# Side-chain swaps in a nanobody against acylphosphatase

The target was an acylphosphatase from Betaproteobacteria.

Target sequence: MPDAPSSGAPLARHLRISGKVQGVGYRIAFEQQARTLGLAGWVRNRLDGSVEALVAGEPKAIEAIIIWSHHGPAAAQVEDVAIIDAGDTALEPGKFERLRTA

Starting nanobody sequence, numbered sequentially: ELQLVESGGGLVQAGGSLTVSCAASGFTLSDYAYGWSRQAPGKERELVAGILTDGSTFYADTVKGRFTISRDNAKNTLYLQMNSLKPEDTAMYYCARFRTRGTGDGDGGAYWGQGTQVTVSG

This is the structural model for those sequences.
């Protein structure tokens, strides 16, 4: 079925989410959104208090989760979502994980 | 200076319709994604509608089929058309601009308006 976008490799983005984003259910909610959107990747807390994620999949799904990331769960106070092109990252399609804090 | 100003809220009877607007100034609508969020007293915030950079839309299940988000780039204005309103839709409605690429560079990621009140009476 070659009617999909002809860009080749799936798009990937690396996110760093800052603000009051740990201890507020952010990772669990992010994982749920990613799975609903069909994204592959992972999410984790960072020692500096931020949340880090890698997402890969359809461009519309990536943009949707970025929008959601700015909103977050109700208890979060998101100050910024830094978005970096992740290049040709090899991730297992449809696999999304929560990783341990690093 | 960057501003998002909501308007068009008010009192409406259940089953009625209302359109709220969000006027942007200090930037061009077409470079960002946008959304509408709502919060009633004692309730959690809910992102009810979003519009992607390419114009594609998404909706929360609680409003799907009843609400329509749109934008008019010529007027630099975002809209939320709300039909078949229910008392449960009563809330303060906020529009927001979301950055979907790059970093904030001290400017922050999301920018929220002040809100407009929608009250649906039974």
């Amino acid at each position: 079925m070659p009617d999909a976008p002809s860009s080749g490799a799936p798009l990937a983005r690396h996110l760093r989410i800052s603000g009051k984003v740990q201890g507020v259910g952010y990772r669990i909610a992010f994982e749920q959104q990613a799975r609903t959107l069909g994204l592959a990747g992972w999410v984790r807390n960072r020692l500096d208090g931020s949340v880090e994620a890698l997402v890969a999949g359809e461009p519309k799904a990536i943009e949707a989760i970025i929008i959601w990331s700015h909103h977050g769960p109700a208890a979060a106070q998101v100050e910024d979502v830094a978005i970096i092109d992740a290049g040709d990252t090899a991730l297992e399609p449809g696999k999304f994980e929560r990783l341990r804090t690093a | 200076e960057l501003q998002l100003v909501e308007s068009g809220g008010g009192l409406v009877q259940a089953g009625g319709s209302l359109t709220v607007s969000c006027a942007a100034s200090g930037f061009t609508l077409s470079d960002y994604a946008y959304g509408w969020s709502r919060q009633a007293p004692g309730k959690e915030r809910e992102l009810v509608a979003g519009i992607l950079t390419d114009g594609s839309t998404f909706y929360a299940d609680t409003v799907k089929g009843r609400f329509t988000i749109s934008r008019d780039n010529a007027k630099n204005t975002l809209y939320l058309q709300m039909n078949s309103l229910k008392p449960e839709d009563t809330a303060m409605y906020y529009c927001a601009r979301f950055r979907t690429r790059g970093t904030g560079d001290g400017d922050g990621g999301a920018y929220w308006g002040q809100g407009t009140q929608v009250t649906v009476s039974g």

All structures and outcomes described here were computed, and none came from a binding experiment.

## G108Q

The first candidate, G108Q in the binder's CDR3 loop, was predicted to strengthen binding over the start. Gly108 had only grazed the target's Glu79 and Asp80, and glutamine found no lasting partner. The backbone of binder Gly104 also lost its hydrogen bond to Asp80, so the contacts did not explain the gain. This candidate became the working design.

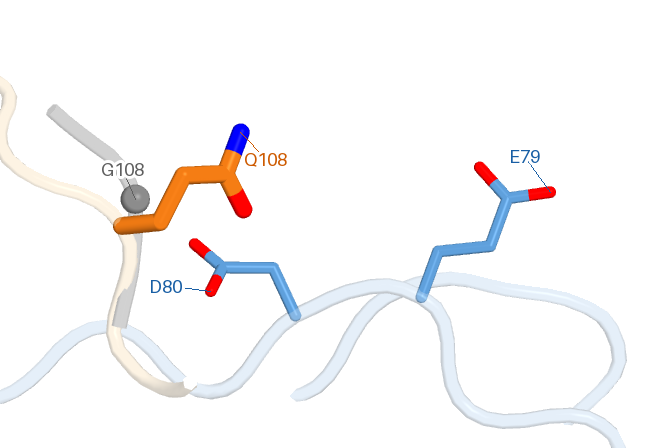
G108Q near target Glu79 and Asp80, with the old binder laid onto the new pose, the old side chain in gray, the new one in orange and target residues in blue. Here and below, any dashes link polar atoms that lie close in one sampled model; a bond that most other predictions lack is treated as absent in the text.

## D54W

In CDR2, D54W was predicted to weaken binding and was set aside. Asp54 had lightly touched target Lys60, whereas tryptophan lay against both Lys60 and Glu63, and binder Ser56 lost its hydrogen bond to the lysine. A bulky aromatic ring was probably a poorer neighbor for these charged helix residues than a small acid.

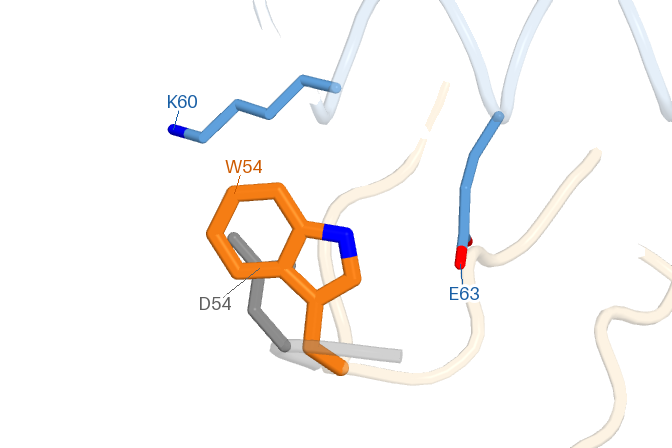
D54W beside target Lys60 and Glu63.

## Y34R

The CDR1 swap Y34R left predicted binding about the same. Neither tyrosine nor arginine made sustained contact with the target. Elsewhere, binder Arg45 gained a hydrogen bond to target His71 and binder Asp54 a salt bridge with target Lys60, while the backbone of binder Gly109 lost its bond to target Asp80. These shifts may have offset one another, and Tyr34 stayed.

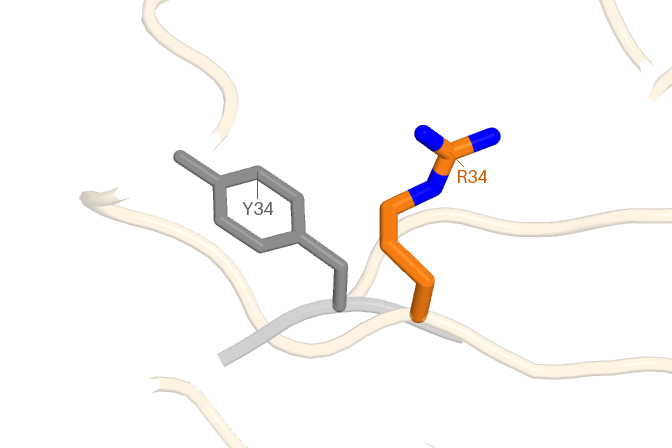
Y34R, with no target residue near enough to be drawn.

## A110L

A110L, in CDR3, was predicted to weaken binding greatly. The methyl group of Ala110 had rested against target His70, but with leucine the binder could not be placed reliably. The likeliest inference was that the space beside the histidine suited only a small side chain. Alanine was retained.

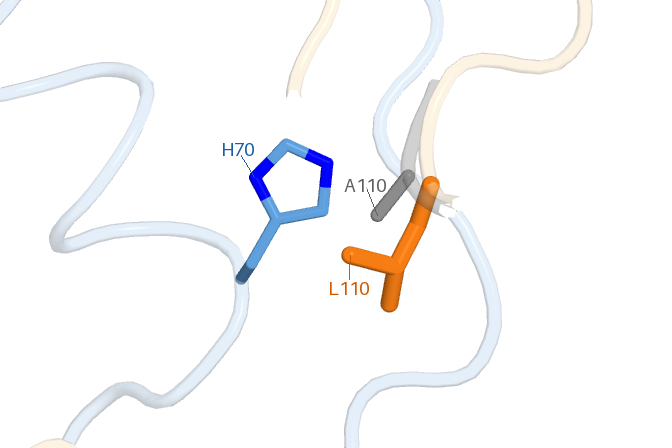
A110L next to target His70.

## G102P

Another CDR3 swap, G102P, was predicted to strengthen binding. Where glycine had merely brushed target Ile83, the proline ring settled against the target's strand residues Arg13 and Ile83. Proline offers a compact nonpolar surface and restricts the backbone, and either property could have helped. The gain came even though binder Arg45 stopped leaning on target His71 and binder Ser56 lost its hydrogen bond and packing with target Lys60. The working design now carried G102P/G108Q.

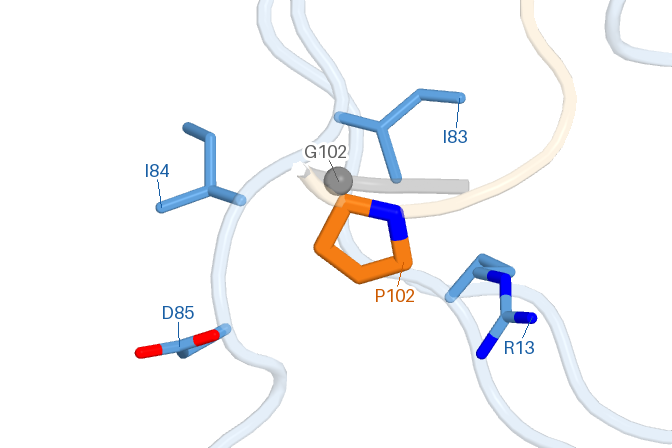
G102P with target Arg13, Ile83, Ile84 and Asp85.

## P102L

Replacing that proline through P102L weakened predicted binding. Leucine lay against target Ile83 and Ile84 but gave up Arg13. Binder Thr100 also lost its backbone hydrogen bond to Arg13, although binder Thr103 gained a bond to the Ile83 backbone. The longer, more flexible side chain seemed to seat the loop less favorably, so proline stayed.

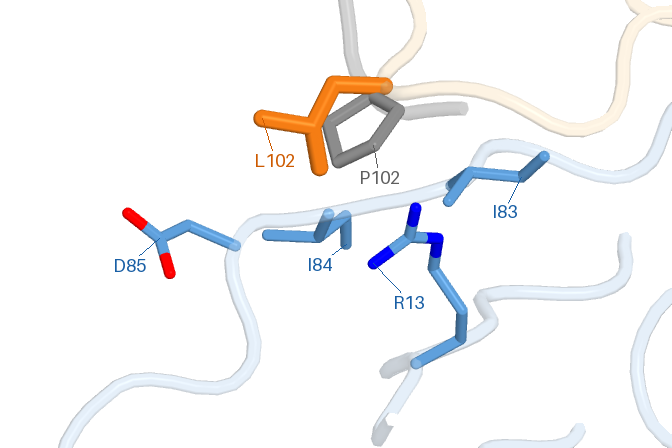
P102L among target Arg13, Ile83, Ile84 and Asp85.

## G109I

The CDR3 candidate G109I was predicted to weaken binding sharply and was dropped. Gly109 had formed a backbone hydrogen bond to target Asp80. Isoleucine exchanged it for packing against target His70, Val81, Ala82 and Ile83, and binder Thr100 came to rest on target Ile66. Broader contact was thus no guarantee of a better design. The branched side chain may have distorted a backbone arrangement that glycine adopted easily.

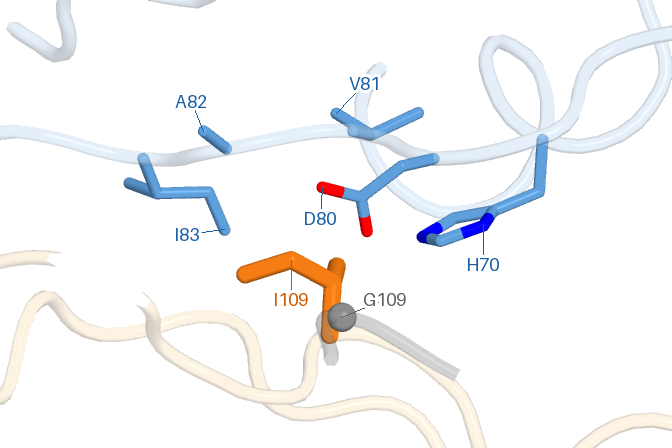
G109I with target His70, Asp80, Val81, Ala82 and Ile83.

## F98L

Predicted binding weakened greatly with F98L, also in CDR3. The Phe98 ring had spanned the target's helical residues Ile67, His70 and His71, whereas leucine no longer reached His71. Binder Thr100 lost its backbone hydrogen bond to target Arg13 as well. New contacts from binder Leu52, Arg99 and Thr100 to target Ile67, His70 and Ile66, respectively, did not compensate. A flat aromatic ring apparently fitted this patch better, and it was kept.

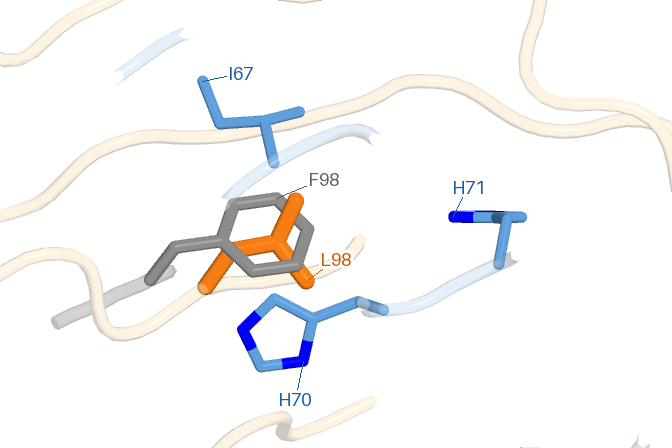
F98L facing target Ile67, His70 and His71.

## F98W

F98W supplied a larger ring at the same position and was also predicted to weaken binding severely. Tryptophan preserved the contacts with target Ile67, His70 and His71, yet the backbone bond from binder Thr100 to target Arg13 again disappeared. Taken together, the two swaps suggested that phenylalanine had the size to cover the helix without disturbing the adjoining loop. Phe98 remained.

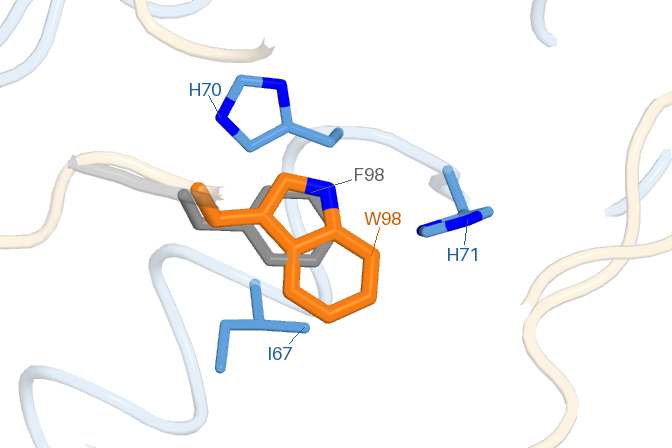
F98W facing target Ile67, His70 and His71.

## R101M

R101M made no appreciable difference to predicted binding. At this CDR3 position, arginine and methionine alike only skimmed target Arg13 and Ile83. Removing a positive charge near Arg13 could in principle relieve repulsion, but the side chain was perhaps too loosely engaged to matter. The working design kept Arg101.

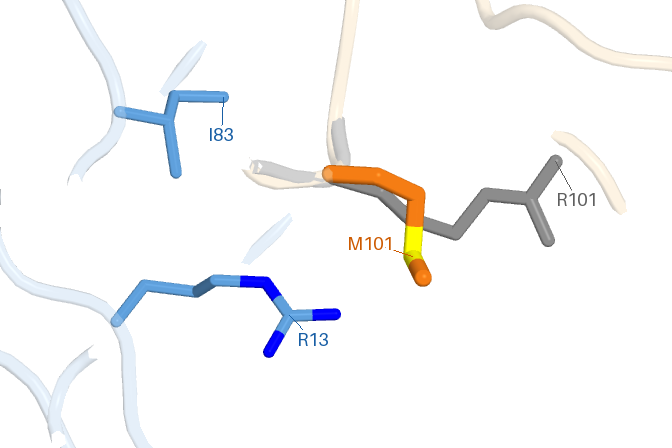
R101M near target Arg13 and Ile83.

## D54P

Back in CDR2, D54P was predicted to weaken binding substantially and was not adopted. In the current working design, Asp54 lay against target Lys60 and formed a salt bridge with it. Proline made only glancing contact with target Glu63, and binder Thr53 lost its packing against that glutamate. Losing the negative charge and constraining the turn may both have contributed.

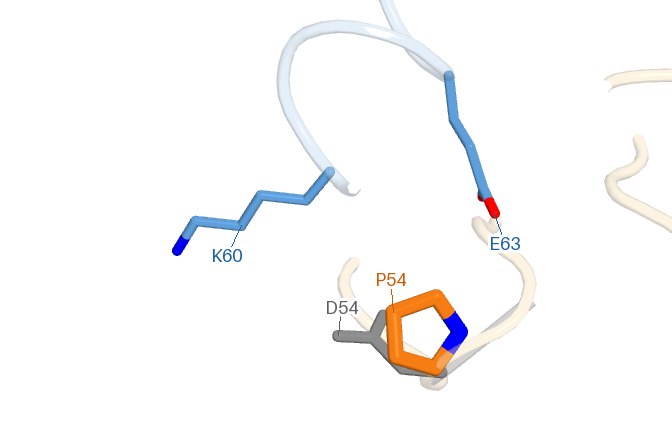
D54P beside target Lys60 and Glu63.

## S56W

With S56W, in the same loop, predicted binding became far weaker. Ser56 had been in slight contact with target Lys60, and the tryptophan candidate yielded no dependable bound structure. A large ring may have crowded the approach to the helix, though there were no reliable new contacts to confirm this. Serine stayed.

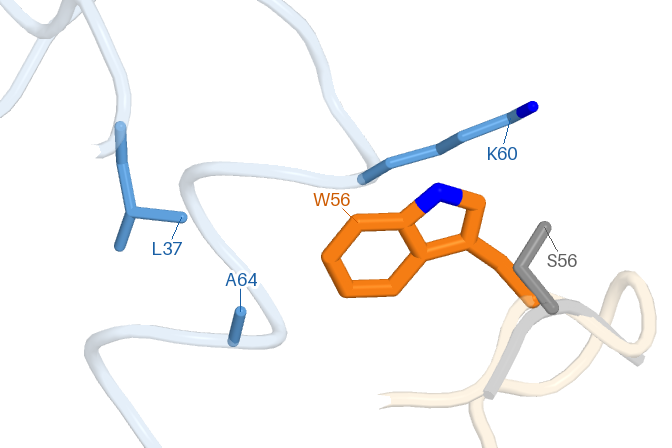
S56W laid onto the earlier design's pose, with target Leu37, Lys60 and Ala64.

## A110L

Applied to the design that now contained Pro102, A110L again weakened predicted binding by a wide margin. This time the leucine could be placed, and it met target His70 as alanine had. However, binder Leu47 lost its packing against target Ile67, and the backbones of binder Thr100 and Gly109 lost their hydrogen bonds to target Arg13 and Asp80, respectively. The extra bulk appeared to push other parts of the interface out of position, and the swap was rejected.

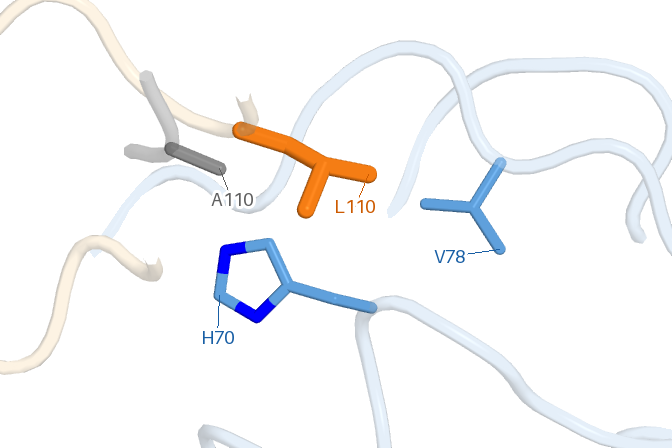
A110L with target His70 and Val78.

## F58L

The CDR2 swap F58L was predicted to strengthen binding. Phe58 had covered target Ala64 and Ile67, while leucine rested on Ala64 alone. A smaller nonpolar side chain may have sat more comfortably against the helix, but the contacts by themselves did not account for the improvement. The working design became F58L/G102P/G108Q.

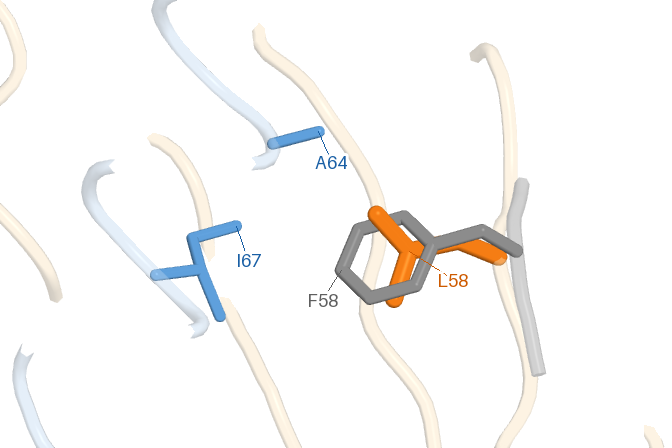
F58L against target Ala64 and Ile67.

## A110L

With Leu58 in place, A110L was once more predicted to weaken binding greatly. Ala110 had still been nestled against target His70, and the leucine candidate had no trustworthy placement. The same outcome in three backgrounds supported a local limit on size, so alanine stayed.

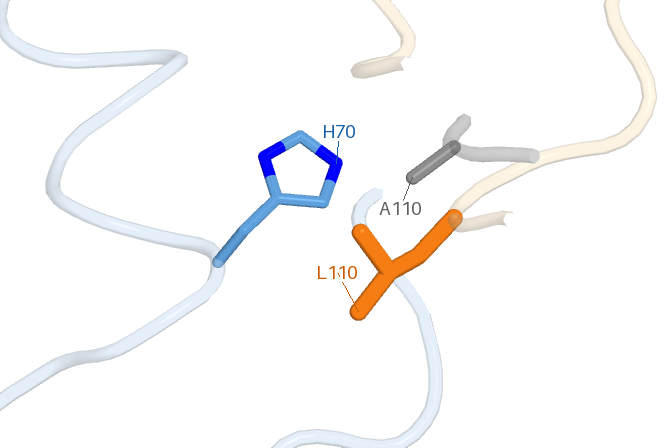
A110L beside target His70.

## L52I

Predicted binding was essentially unchanged by L52I in CDR2. Isoleucine, like leucine, lay against target Lys60 and Glu63, whose side chains offer nonpolar carbon beneath their charged tips. The position seemed tolerant of different branching at the same volume. Leu52 was carried forward.

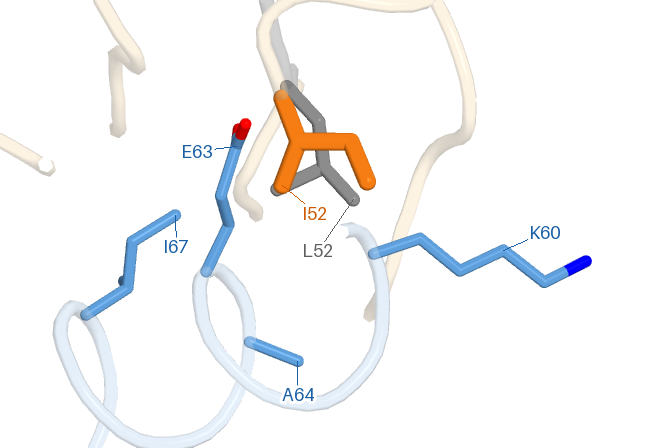
L52I with target Lys60, Glu63, Ala64 and Ile67.

## P102A

The CDR3 candidate P102A was predicted to bind about as well as the working design. Pro102 by then lay against target Arg13, Ile83, Ile84 and Asp85, while alanine only brushed Ile83, Ile84 and Asp85. Close packing by the ring therefore seemed dispensable. A reading that fitted all the residues tried here was that the loop benefited from something less flexible than glycine but smaller than leucine. Proline was retained.

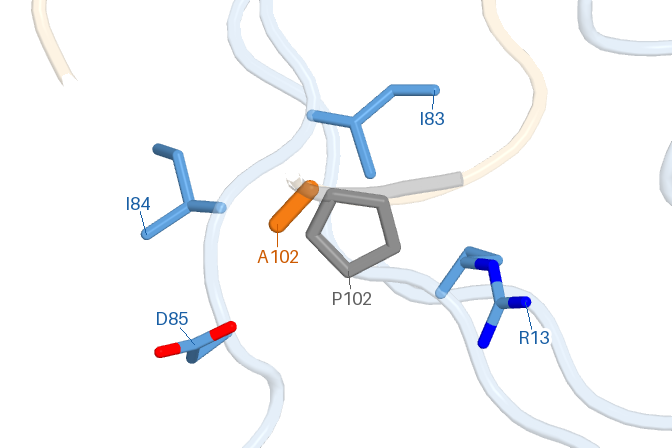
P102A near target Arg13, Ile83, Ile84 and Asp85.

## L52F

L52F was predicted to weaken binding. Phenylalanine kept the leucine's contacts with target Lys60 and Glu63 and extended to Ala64 and Ile67. Meanwhile, binder Leu58 lost its packing against Ala64, and Trp112 in the binder's framework lost its own against target His71. The ring probably gained surface at the expense of other residues, and Leu52 stayed.

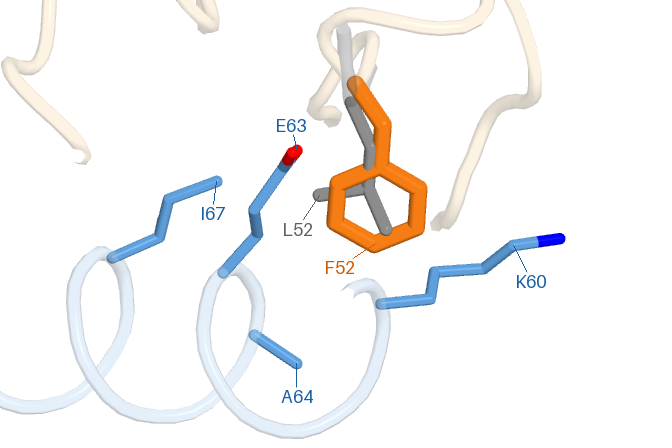
L52F with target Lys60, Glu63, Ala64 and Ile67.

## A33N

In CDR1, A33N was predicted to weaken binding drastically and was discarded. Ala33 had sat against target Ile67, but the asparagine candidate could not be positioned with confidence. A larger, polar amide was plausibly ill suited to an isoleucine side chain, which offers no hydrogen-bonding partner.

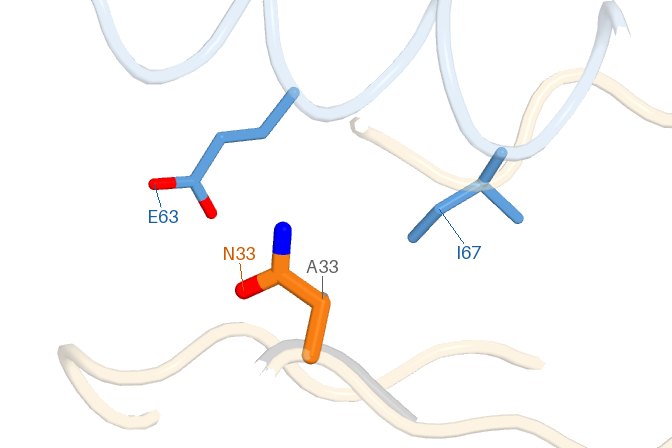
A33N laid onto the earlier design's pose, with target Glu63 and Ile67.

## F58L/G102P/G108Q

The best design overall carried F58L/G102P/G108Q. It was predicted to bind far more strongly than the start, and its interface was modelled with confidence.

Final sequence: ELQLVESGGGLVQAGGSLTVSCAASGFTLSDYAYGWSRQAPGKERELVAGILTDGSTLYADTVKGRFTISRDNAKNTLYLQMNSLKPEDTAMYYCARFRTRPTGDGDQGAYWGQGTQVTVSG

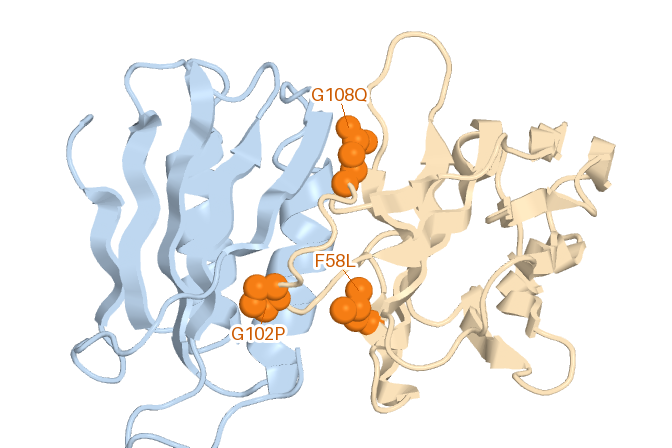
The whole final complex, with the target in pale blue, the binder in pale orange and the side chains changed by F58L/G102P/G108Q as orange spheres.

## What the target asked of a binder

The predictions favored closely sized nonpolar side chains against target Ile67, His70 and His71. On the binder, that meant phenylalanine at 98 and alanine at 33 and 110, accompanied by the untested framework residues Leu47 and Trp112 and a hydrogen bond from Ser37 to His71. Around target Lys60, Glu63 and Ala64, they favored medium aliphatic residues, with leucine or isoleucine at binder position 52 and leucine at 58. Small polar binder residues completed this patch, with Thr53 bonding to Glu63, and Asp54 and Ser56 meeting Lys60.

Along the target's strands, the favored CDR3 had proline or alanine at 102 and glycine at 109, and the best design made backbone hydrogen bonds from Thr100 and Gly109 to target Arg13 and Asp80, respectively. Glutamine was preferred to glycine at binder position 108 for no evident reason, while the swaps at 34 and 101 made little difference.

The predictions argued against the bulkier residues tried at binder positions 33, 52, 54, 56, 102, 109 and 110, against proline at 54, and against either leucine or tryptophan at 98. On this surface they favored a side chain that fitted its place and preserved neighboring contacts over one that simply touched more of the target.